Researcher: The target is an HMA domain-containing protein from Bacteroidota, possibly just one domain of it, and the binder is an antibody Fv.

Target: MQTLRFTTSINCGNCVRAVTPALNELAGAGNWQVDTAVPEKVLTVQSDKLTPEQVVAAVQEEGFEITEA

Starting design: VH: QVQLVQSGAEVKKPGSSVKVSCKASGGSSSFRAGSWVRQAPGQGLEWMGGISIVFGKANYAQKFQGRVTITADESTSTAYMELSSLRSEDTAVYYCARKGSNSPEDTGGAPNALAIWGQGTTVTVSS VL: QSALTQPASVSASPGQSITISCTGTSSEIGDDNLVSWYQQHPGKAPKLLIFDDDDRPSGVSHRFSGSKSGNTASLTISGLQAEDEADYYCSSYLDGGRWVFGTGTKVTVL

The predicted pose of the binder on its target:
Amino acid sequence: MQTLRFTTSINCGNCVRAVTPALNELAGAGNWQVDTAVPEKVLTVQSDKLTPEQVVAAVQEEGFEITEA
Amino acid sequence: QVQLVQSGAEVKKPGSSVKVSCKASGGSSSFRAGSWVRQAPGQGLEWMGGISIVFGKANYAQKFQGRVTITADESTSTAYMELSSLRSEDTAVYYCARKGSNSPEDTGGAPNALAIWGQGTTVTVSS
Amino acid sequence: QSALTQPASVSASPGQSITISCTGTSSEIGDDNLVSWYQQHPGKAPKLLIFDDDDRPSGVSHRFSGSKSGNTASLTISGLQAEDEADYYCSSYLDGGRWVFGTGTKVTVL
Repeated sequence: MQTLRFTTSINCGNCVRAVTPALNELAGAGNWQVDTAVPEKVLTVQSDKLTPEQVVAAVQEEGFEITEA
Repeated sequence: QVQLVQSGAEVKKPGSSVKVSCKASGGSSSFRAGSWVRQAPGQGLEWMGGISIVFGKANYAQKFQGRVTITADESTSTAYMELSSLRSEDTAVYYCARKGSNSPEDTGGAPNALAIWGQGTTVTVSS
Repeated sequence: QSALTQPASVSASPGQSITISCTGTSSEIGDDNLVSWYQQHPGKAPKLLIFDDDDRPSGVSHRFSGSKSGNTASLTISGLQAEDEADYYCSSYLDGGRWVFGTGTKVTVL
């Protein structure tokens, strides 16, 4: 199990709602978290199989900026 | 400043099919999730279905399940909607639309709404 | 079935305020369903007015405001102007990347 980390523009509760279906499908519910309380809006994803590129693509499709931390 | 440009108007006979294209230009690839919405003359907006390019998955409104196929070509940033077994009731304007984004390149950061619309494609089904 | 319920028409004089309701089931308009509103002039594509229940995109007049309570969303247009004469649609984002639109409201400026 690896933890992938990203800086994002997912900056509010409604933004988290917007990405939730995609991140649940990609990583599974409970295997990702967004910390909107920090300036970086850090997304963490726990997975044995996902690449950072897959996470970036899914989040970008939902309308958010994201870069690997 | 993503723009969605749709293919031109079509006149079709009942029982045939139509395939409408929707090409995205400008902006970033973050606008890949797309939907199709139609509007019959004098009627309201009706969501038909959508596609995630990243997941390669389409979903459809129950009313259109079995008659509509939505696909995308990531290399050309183009989505397609094909409606088969056309009837006169399918005469409508067909729009493609996409979610906005939380970025300065968007029209106000609306990732939870259909912020970007194509110009519409008129499909007329007549015998 | 598949449409959120809106009044068919609303009219008022210039300068007045109007409110358009949008009602769905608890699975269509609930705490987890974000509502958006669209304006459509004749012959034009819809234009986004409100997203996330009550937020305005940049460039949209502050005369437009949104709210949601229970299973009903509302669009208020204050200071009604002639160019506000159009059709207005609500929409809700559902689970699984699905959308539903309201039946539409024609606004007439008297």

Which site does the antibody cover?

Modeller: A patch of helices and loops. Numbering runs sequentially along each chain, with no antibody scheme, and binder residues carry VH or VL. CDR-H2 covers the target's Ala22, Glu25, Leu26, Ala57, Ala58 and Glu61. CDR-H3 follows target Ser9 and Glu62 through Glu65, while VL meets target Asn14 and Arg17. All structures and binding changes here are computed predictions, with nothing measured.

Researcher: Do VH Ser30→Gly, VH Gly100→Phe and VL Asp32→Asn impair binding?

Modeller: Yes, predicted binding is impaired, so the start remains the running best. Originally VH Ser30 rests against target Gln60, VH Gly100 grazes target Gly63, and VL Asp32 forms a salt bridge with target Arg17. The variant cannot be placed reliably, so crowding by the new ring and loss of the charge pair are only possible explanations.

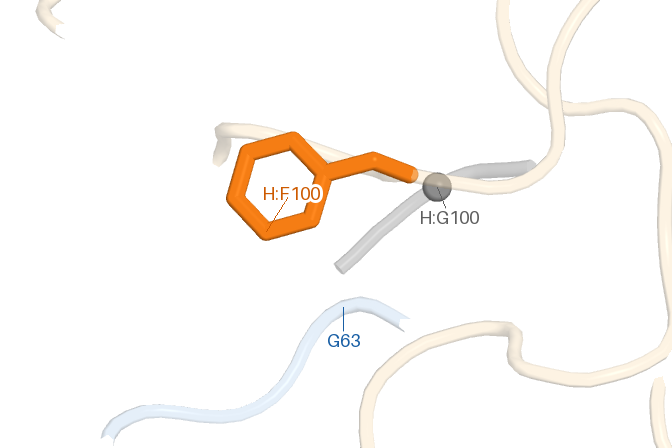
VH Gly100→Phe near target Gly63, overlaid on the earlier pose, with the old residue gray, the new one orange and the target blue. Here and below, any dashes link polar atoms that lie close in one sampled model; the text follows the consensus of the predictions, so the two can differ.

Researcher: How is binding affected by VH Ser30→Ala and VL Leu34→Glu?

Modeller: It isn't, really, in the prediction, and neither swap is kept. VH Ala30 lets go of target Gln60, while VL position 34 trades packing against target Asn14 for a salt bridge with target Arg17. The gains and losses may cancel.

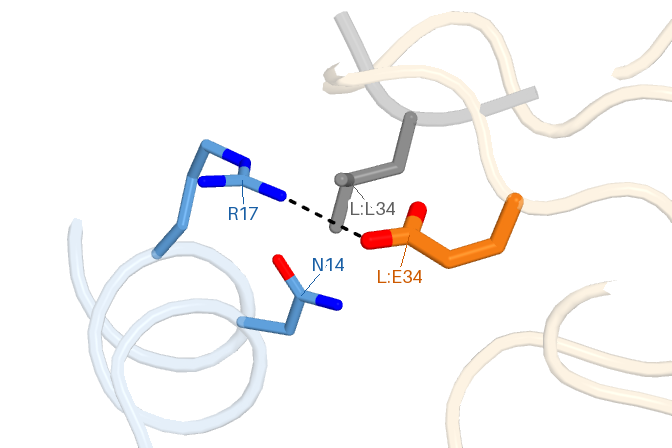
VL Leu34→Glu beside target Asn14 and Arg17.

Researcher: Suppose I introduce VH Ser101→Arg and VH Asn102→Pro. What happens to binding?

Modeller: Predicted binding decreases, and the start stands. In CDR-H3, VH Asn102 hydrogen-bonds to target Ser9 and Gly63. Proline still lies against target Phe64 but makes none of those bonds, plausibly because it lacks a backbone NH and constrains the loop. VH Arg101 also only skims target Gly63, where serine packs, so either swap may contribute.

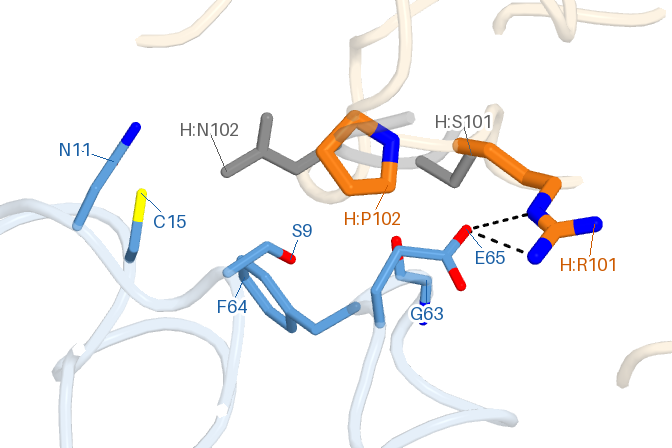
VH Asn102→Pro and Ser101→Arg with target Ser9, Gly63, Phe64 and Glu65.

Researcher: Do VH Ile53→Val and VL Tyr93→Asn impair binding?

Modeller: No, they improve predicted binding, and this becomes the running best. The smaller VH Val53 keeps isoleucine's backbone hydrogen bond to target Glu61. VL position 93, in CDR-L3, has no consistent target contact before or after. VL Leu34 gains packing against target Arg17, but the swapped residues' own contacts don't explain the improvement.

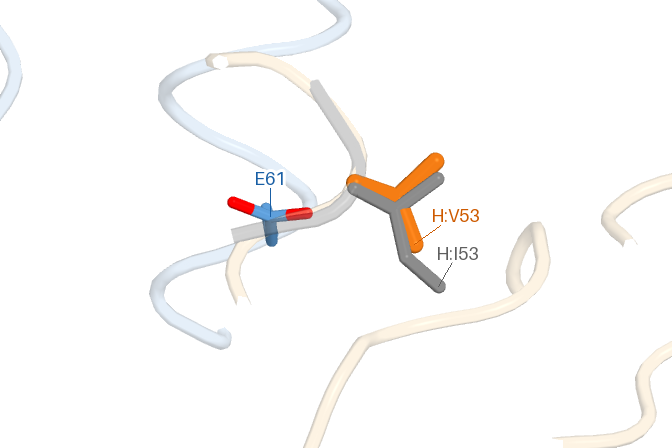
VH Ile53→Val next to target Glu61.

Researcher: How is binding affected by VH Asn102→Val and VL Gly97→Asn?

Modeller: Positively, by prediction, and both carry forward. VH Val102 gives up asparagine's side-chain hydrogen bonds but keeps the backbone ones to target Ser9 and Gly63, and packs against target Ser9 and Phe64. A branched, nonpolar side chain may suit that aromatic neighbour. VL Asn97 now brushes target Glu62 and VH Thr107 gains contact with target Asn11, so the credit can't go to one swap.

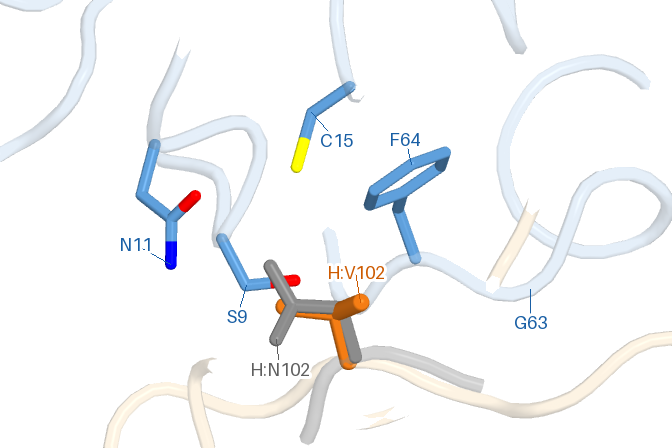
VH Asn102→Val among target Ser9, Asn11, Gly63 and Phe64.

Researcher: If I introduce VH Ala33→Gly and VH Glu105→Gln, what happens?

Modeller: Predicted binding stays put, as does the running best. Glutamine removes a negative charge close to target Glu65, but glycine loses most of alanine's contact with target Glu61. Reduced repulsion may offset lost packing, or neither may matter much.

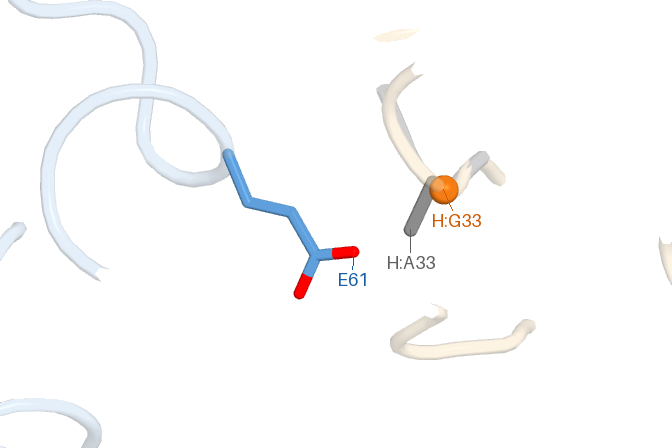
VH Ala33→Gly beside target Glu61.

Researcher: Do VH Val54→Lys and VH Ser103→Gln impair binding?

Modeller: Yes, predicted binding is severely impaired, and both are dropped. VH Val54 nestles against target Ala57, Ala58 and Glu61, with its backbone bonded to that glutamate, and VH Ser103 leans on target Glu65. No dependable structure emerges for the variant. A long, charged lysine may fit poorly against two alanines, though glutamine could contribute.

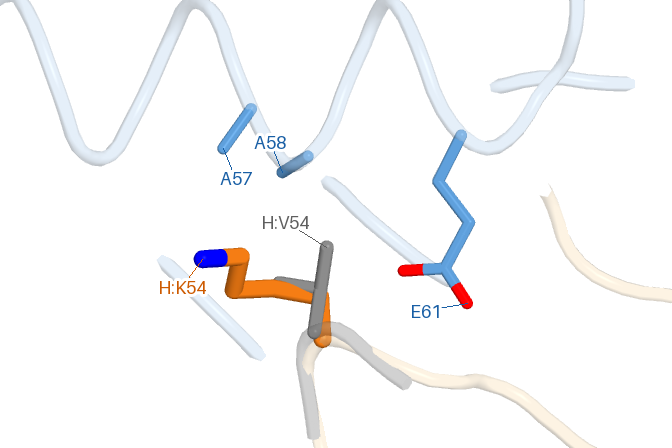
VH Val54→Lys with target Ala57, Ala58 and Glu61.

Researcher: How is binding affected by VH Arg32→His and VH Pro111→Phe?

Modeller: Very negatively, in the prediction, so the running best holds. In CDR-H1, histidine loses arginine's hydrogen bond to the backbone of target Glu61. In CDR-H3, proline sits against target Ala18 and Phe64, whereas phenylalanine meets target Cys15, Gly63 and Phe64. VH Val102 also loses its bond to target Ser9, suggesting that the larger ring may displace the loop.

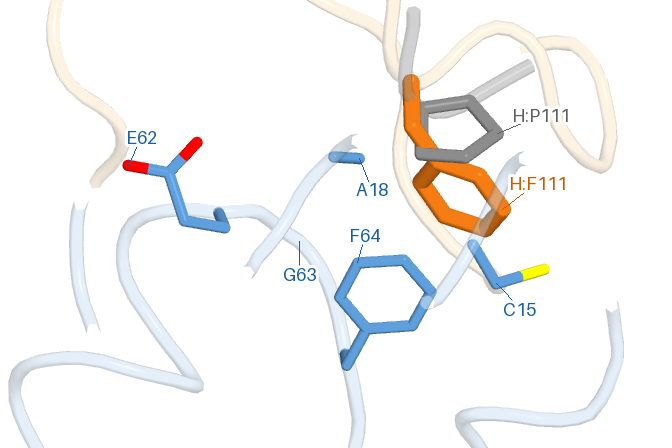
VH Pro111→Phe among target Cys15, Ala18, Gly63 and Phe64.

Researcher: Say I introduce VH Ser103→Thr and VL Leu94→Ile. What happens?

Modeller: Modelled binding stays about level, and neither is adopted. Threonine, another small hydroxyl residue, contacts target Glu65 as serine does, and VL position 94 has no stable target contact either way. A backbone bond from VL Asp31 to target Arg17 disappears at little apparent cost.

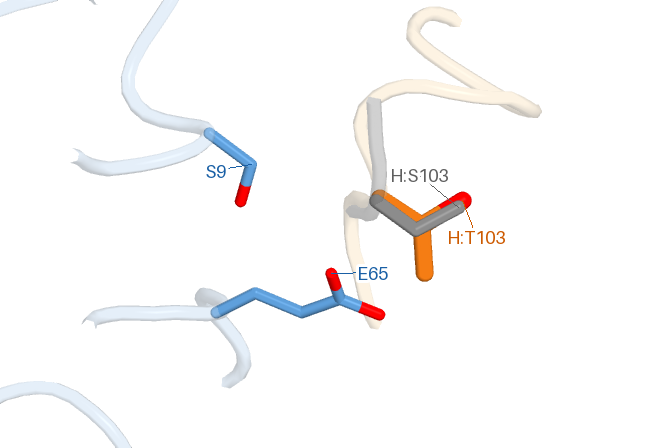
VH Ser103→Thr near target Ser9 and Glu65.

Researcher: Do VH Lys57→Ile and VL Asp52→Glu impair binding?

Modeller: Yes, predicted binding suffers greatly, and the running best is unchanged. VH Lys57 forms a salt bridge with target Glu25, which isoleucine cannot supply. VL Asp52, in CDR-L2, hydrogen-bonds to target Asn14, and glutamate may be too long for that geometry. The variant's placement is uncertain, so both explanations are inferences.

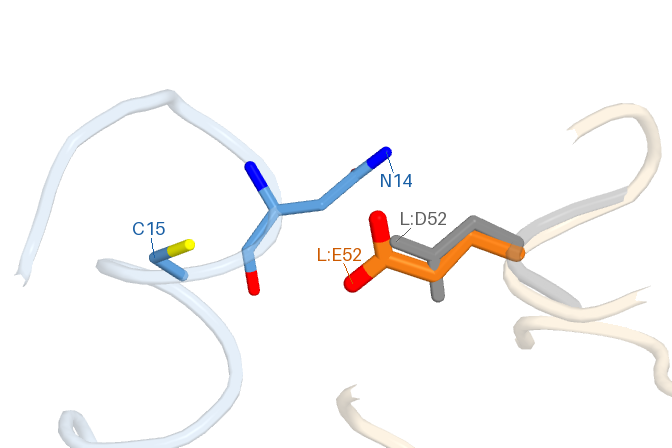
VL Asp52→Glu near target Asn14 and Cys15, overlaid on the earlier pose.

Researcher: How is binding affected by VH Ser101→Met and VH Val102→Pro?

Modeller: The predicted effect is strongly negative, and both are discarded. Proline again keeps contact with target Phe64 while losing the backbone bonds to target Ser9 and Gly63. Methionine has only a glancing contact with target Gly63. Further along the loop, VH Ser103 and Thr107 lose their packing too.

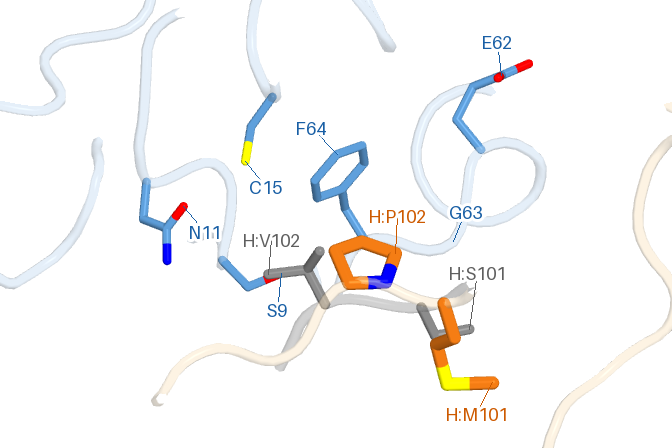
VH Val102→Pro and Ser101→Met with target Ser9, Gly63 and Phe64.

Researcher: What happens if I introduce VH Arg32→Trp and VH Ser52→Pro?

Modeller: Predicted binding decreases sharply, so neither stays. Both original residues hydrogen-bond to target Glu61, the arginine to its backbone. Proline removes serine's hydroxyl and could distort CDR-H2, while tryptophan adds a bulky ring. Without a trustworthy structure, the cause remains open.

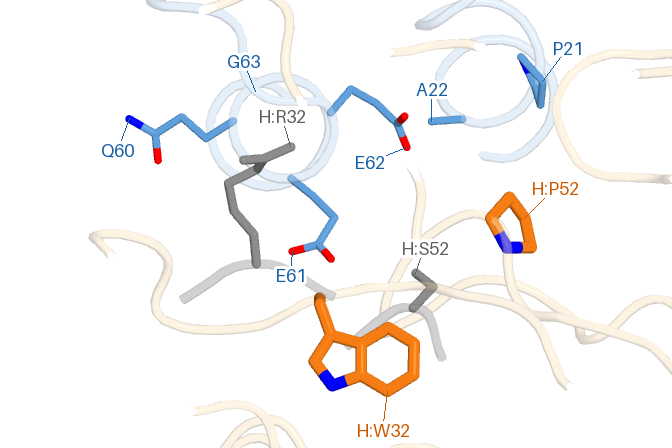
VH Arg32→Trp and Ser52→Pro around target Gln60, Glu61, Glu62 and Gly63.

Researcher: Do VH Lys99→Gln, VH Val102→Ala and VL Gly96→Asp impair binding?

Modeller: Yes, heavily, according to the prediction, and none is kept. Neutral glutamine cannot replace the salt bridge from VH Lys99 to target Glu62, and alanine offers target Phe64 less surface than valine. VL Gly96 skims target Pro21, and aspartate there adds negative charge near an already acidic site. These are possibilities only, since the complex has no reliable arrangement.

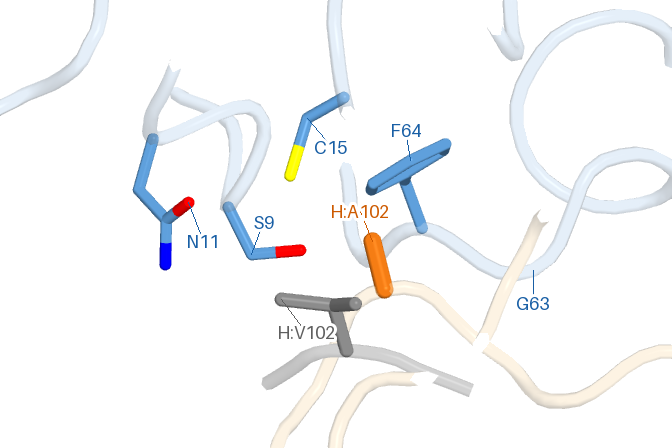
VH Val102→Ala near target Ser9, Gly63 and Phe64, overlaid on the earlier pose.

Researcher: How is binding affected by VH Arg32→Tyr, VH Ser52→Thr and VH Ser101→Arg?

Modeller: Hardly at all, as modelled, so the running best stays. Threonine loses serine's hydrogen bond to target Glu61, while tyrosine bonds to that glutamate's side chain in place of arginine's bond to its backbone. VH position 101 exchanges packing on target Gly63 for a salt bridge with target Glu65. Target Arg17 gains bonds with VH Asn112, VL Asp32 and VL Asn93 and loses one with VL Asp31. The exchanges seem to balance.

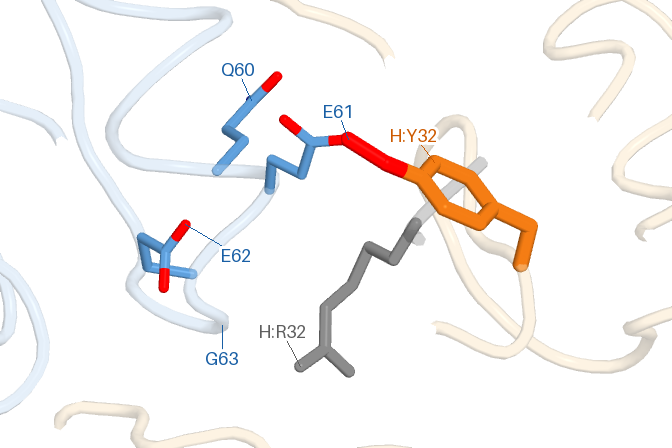
VH Arg32→Tyr beside target Gln60, Glu61, Glu62 and Gly63.

Researcher: Suppose I introduce VH Val102→Pro and VH Ser103→Thr. What happens?

Modeller: Predicted binding decreases, and the pair is set aside. The backbone bonds from VH position 102 to target Ser9 and Gly63 vanish again, and threonine scarcely reaches target Glu65. That threonine is tolerated in an earlier variant, which makes proline the likelier cause.

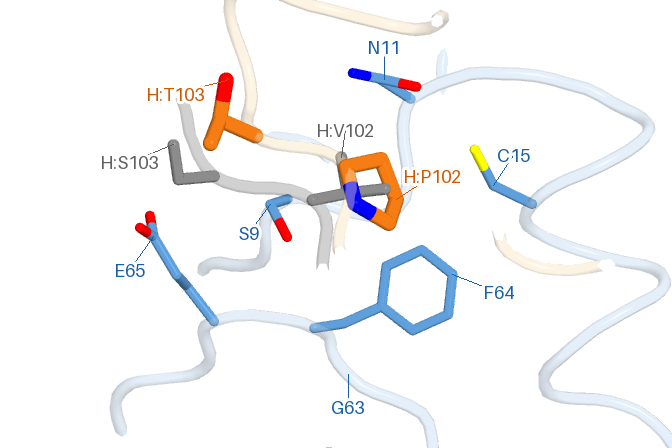
VH Val102→Pro and Ser103→Thr with target Ser9, Gly63, Phe64 and Glu65.

Researcher: Do VH Val102→Thr and VH Ser103→Gly impair binding?

Modeller: Yes, predicted binding is much weaker, and neither carries forward. Threonine resembles valine in shape and keeps the bond to target Gly63 and the packing against target Phe64, but loses target Ser9. Glycine gives up most of serine's contact with target Glu65. Added polarity, a more flexible backbone or both may unsettle the loop.

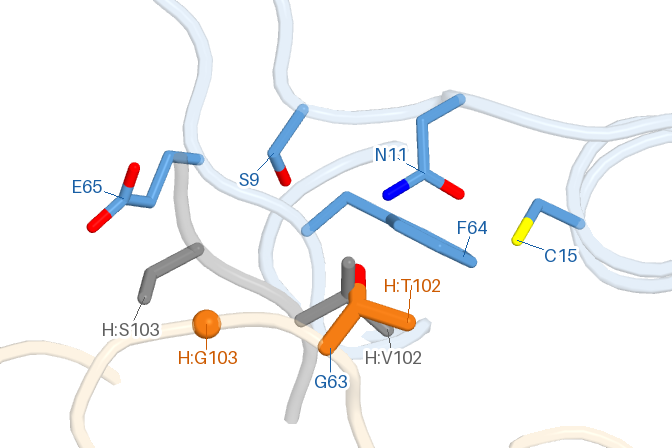
VH Val102→Thr and Ser103→Gly with target Ser9, Gly63, Phe64 and Glu65.

Researcher: How is binding affected by VH Arg32→Gln, VL Glu28→Asp and VL Gly96→Ser?

Modeller: Positively, in the prediction, making this the running best. VL Ser96 packs against target Ala18 and Pro21, where glycine only grazes the proline, so it may fill a small gap. VH Gln32 loses arginine's bond to target Glu61, which therefore looks dispensable, and VL position 28 has no lasting contact either way. Target Arg17 switches from VL Asp31 to VH Asn112, VL Asp32 and VL Asn93, but that also happens earlier without a net gain. The serine is a plausible contributor, though no variant isolates it.

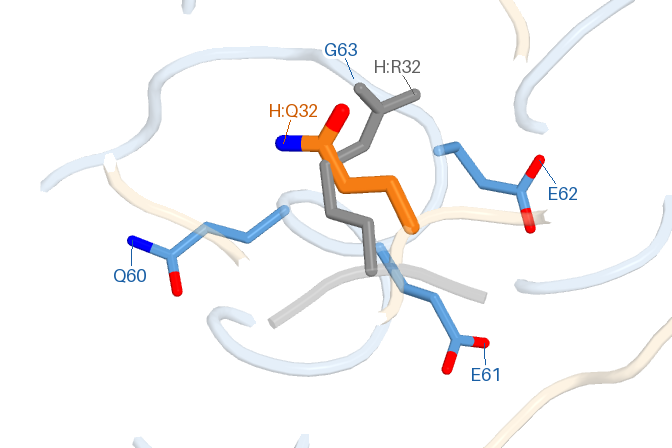
VH Arg32→Gln beside target Gln60, Glu61, Glu62 and Gly63.

Researcher: If I introduce VH Phe31→Tyr, VH Ser101→Met and VH Pro104→Asn, what happens?

Modeller: Predicted binding falls steeply, and the running best holds. Tyrosine and methionine pack against target Glu61 and Glu65 respectively, where their predecessors hardly meet the target. However, asparagine loses proline's contacts with target Ser9 and Glu65, the antibody shifts, and VH Val102 loses both backbone bonds. The new packing apparently cannot compensate.

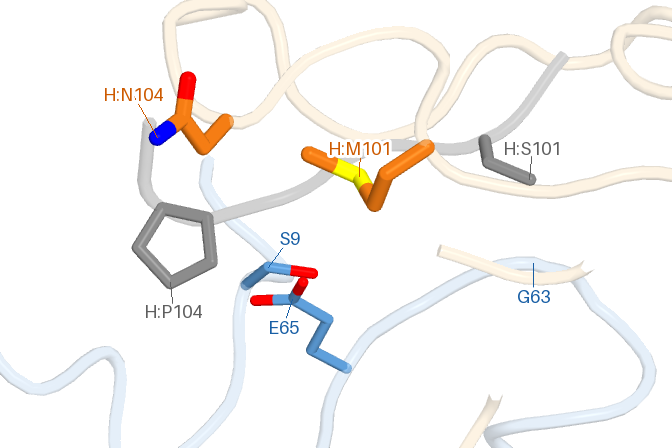
VH Ser101→Met and Pro104→Asn with target Ser9, Gly63 and Glu65.

Researcher: Which design is best overall?

Modeller: The one combining VH Arg32→Gln, Ile53→Val and Asn102→Val with VL Glu28→Asp, Tyr93→Asn, Gly96→Ser and Gly97→Asn. Its predicted binding is far better than the start's, and its interface is modelled with confidence.

Final design: VH: QVQLVQSGAEVKKPGSSVKVSCKASGGSSSFQAGSWVRQAPGQGLEWMGGISVVFGKANYAQKFQGRVTITADESTSTAYMELSSLRSEDTAVYYCARKGSVSPEDTGGAPNALAIWGQGTTVTVSS VL: QSALTQPASVSASPGQSITISCTGTSSDIGDDNLVSWYQQHPGKAPKLLIFDDDDRPSGVSHRFSGSKSGNTASLTISGLQAEDEADYYCSSNLDSNRWVFGTGTKVTVL

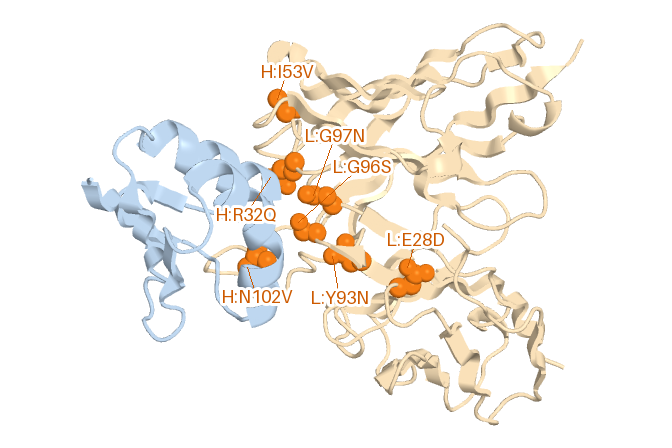
The whole final complex, with the target pale blue, the binder pale orange and side chains that differ from the start as orange spheres.

Researcher: What does this target want from a binder?

Modeller: The predictions favor a CDR-H3 whose backbone at VH position 102 bonds to target Ser9 and Gly63, with a compact nonpolar valine against target Phe64. Around it they favor serine or threonine at VH 103 and prolines at VH 104 and 111.

Along the helices, the favored design has VH Ser52 and the backbone of VH Val53 and Val54 holding target Glu61. Hydrophobic VH Val54 and Phe55 cover the target's alanines and Leu26, while positive VH Lys57 and Lys99 pair with target Glu25 and Glu62. Polar VL Asp52, VL Asn93 and VH Asn112 engage target Asn14 and Arg17, and a small VL Ser96 fits against target Ala18 and Pro21.

The most consistent warning is against proline at VH 102, or other changes that cost its backbone bonds. More tentatively, since the swaps come in groups, the predictions disfavor removing either lysine, adding charge at VH 54 or VL 96, and putting bulky rings at VH 100 or 111.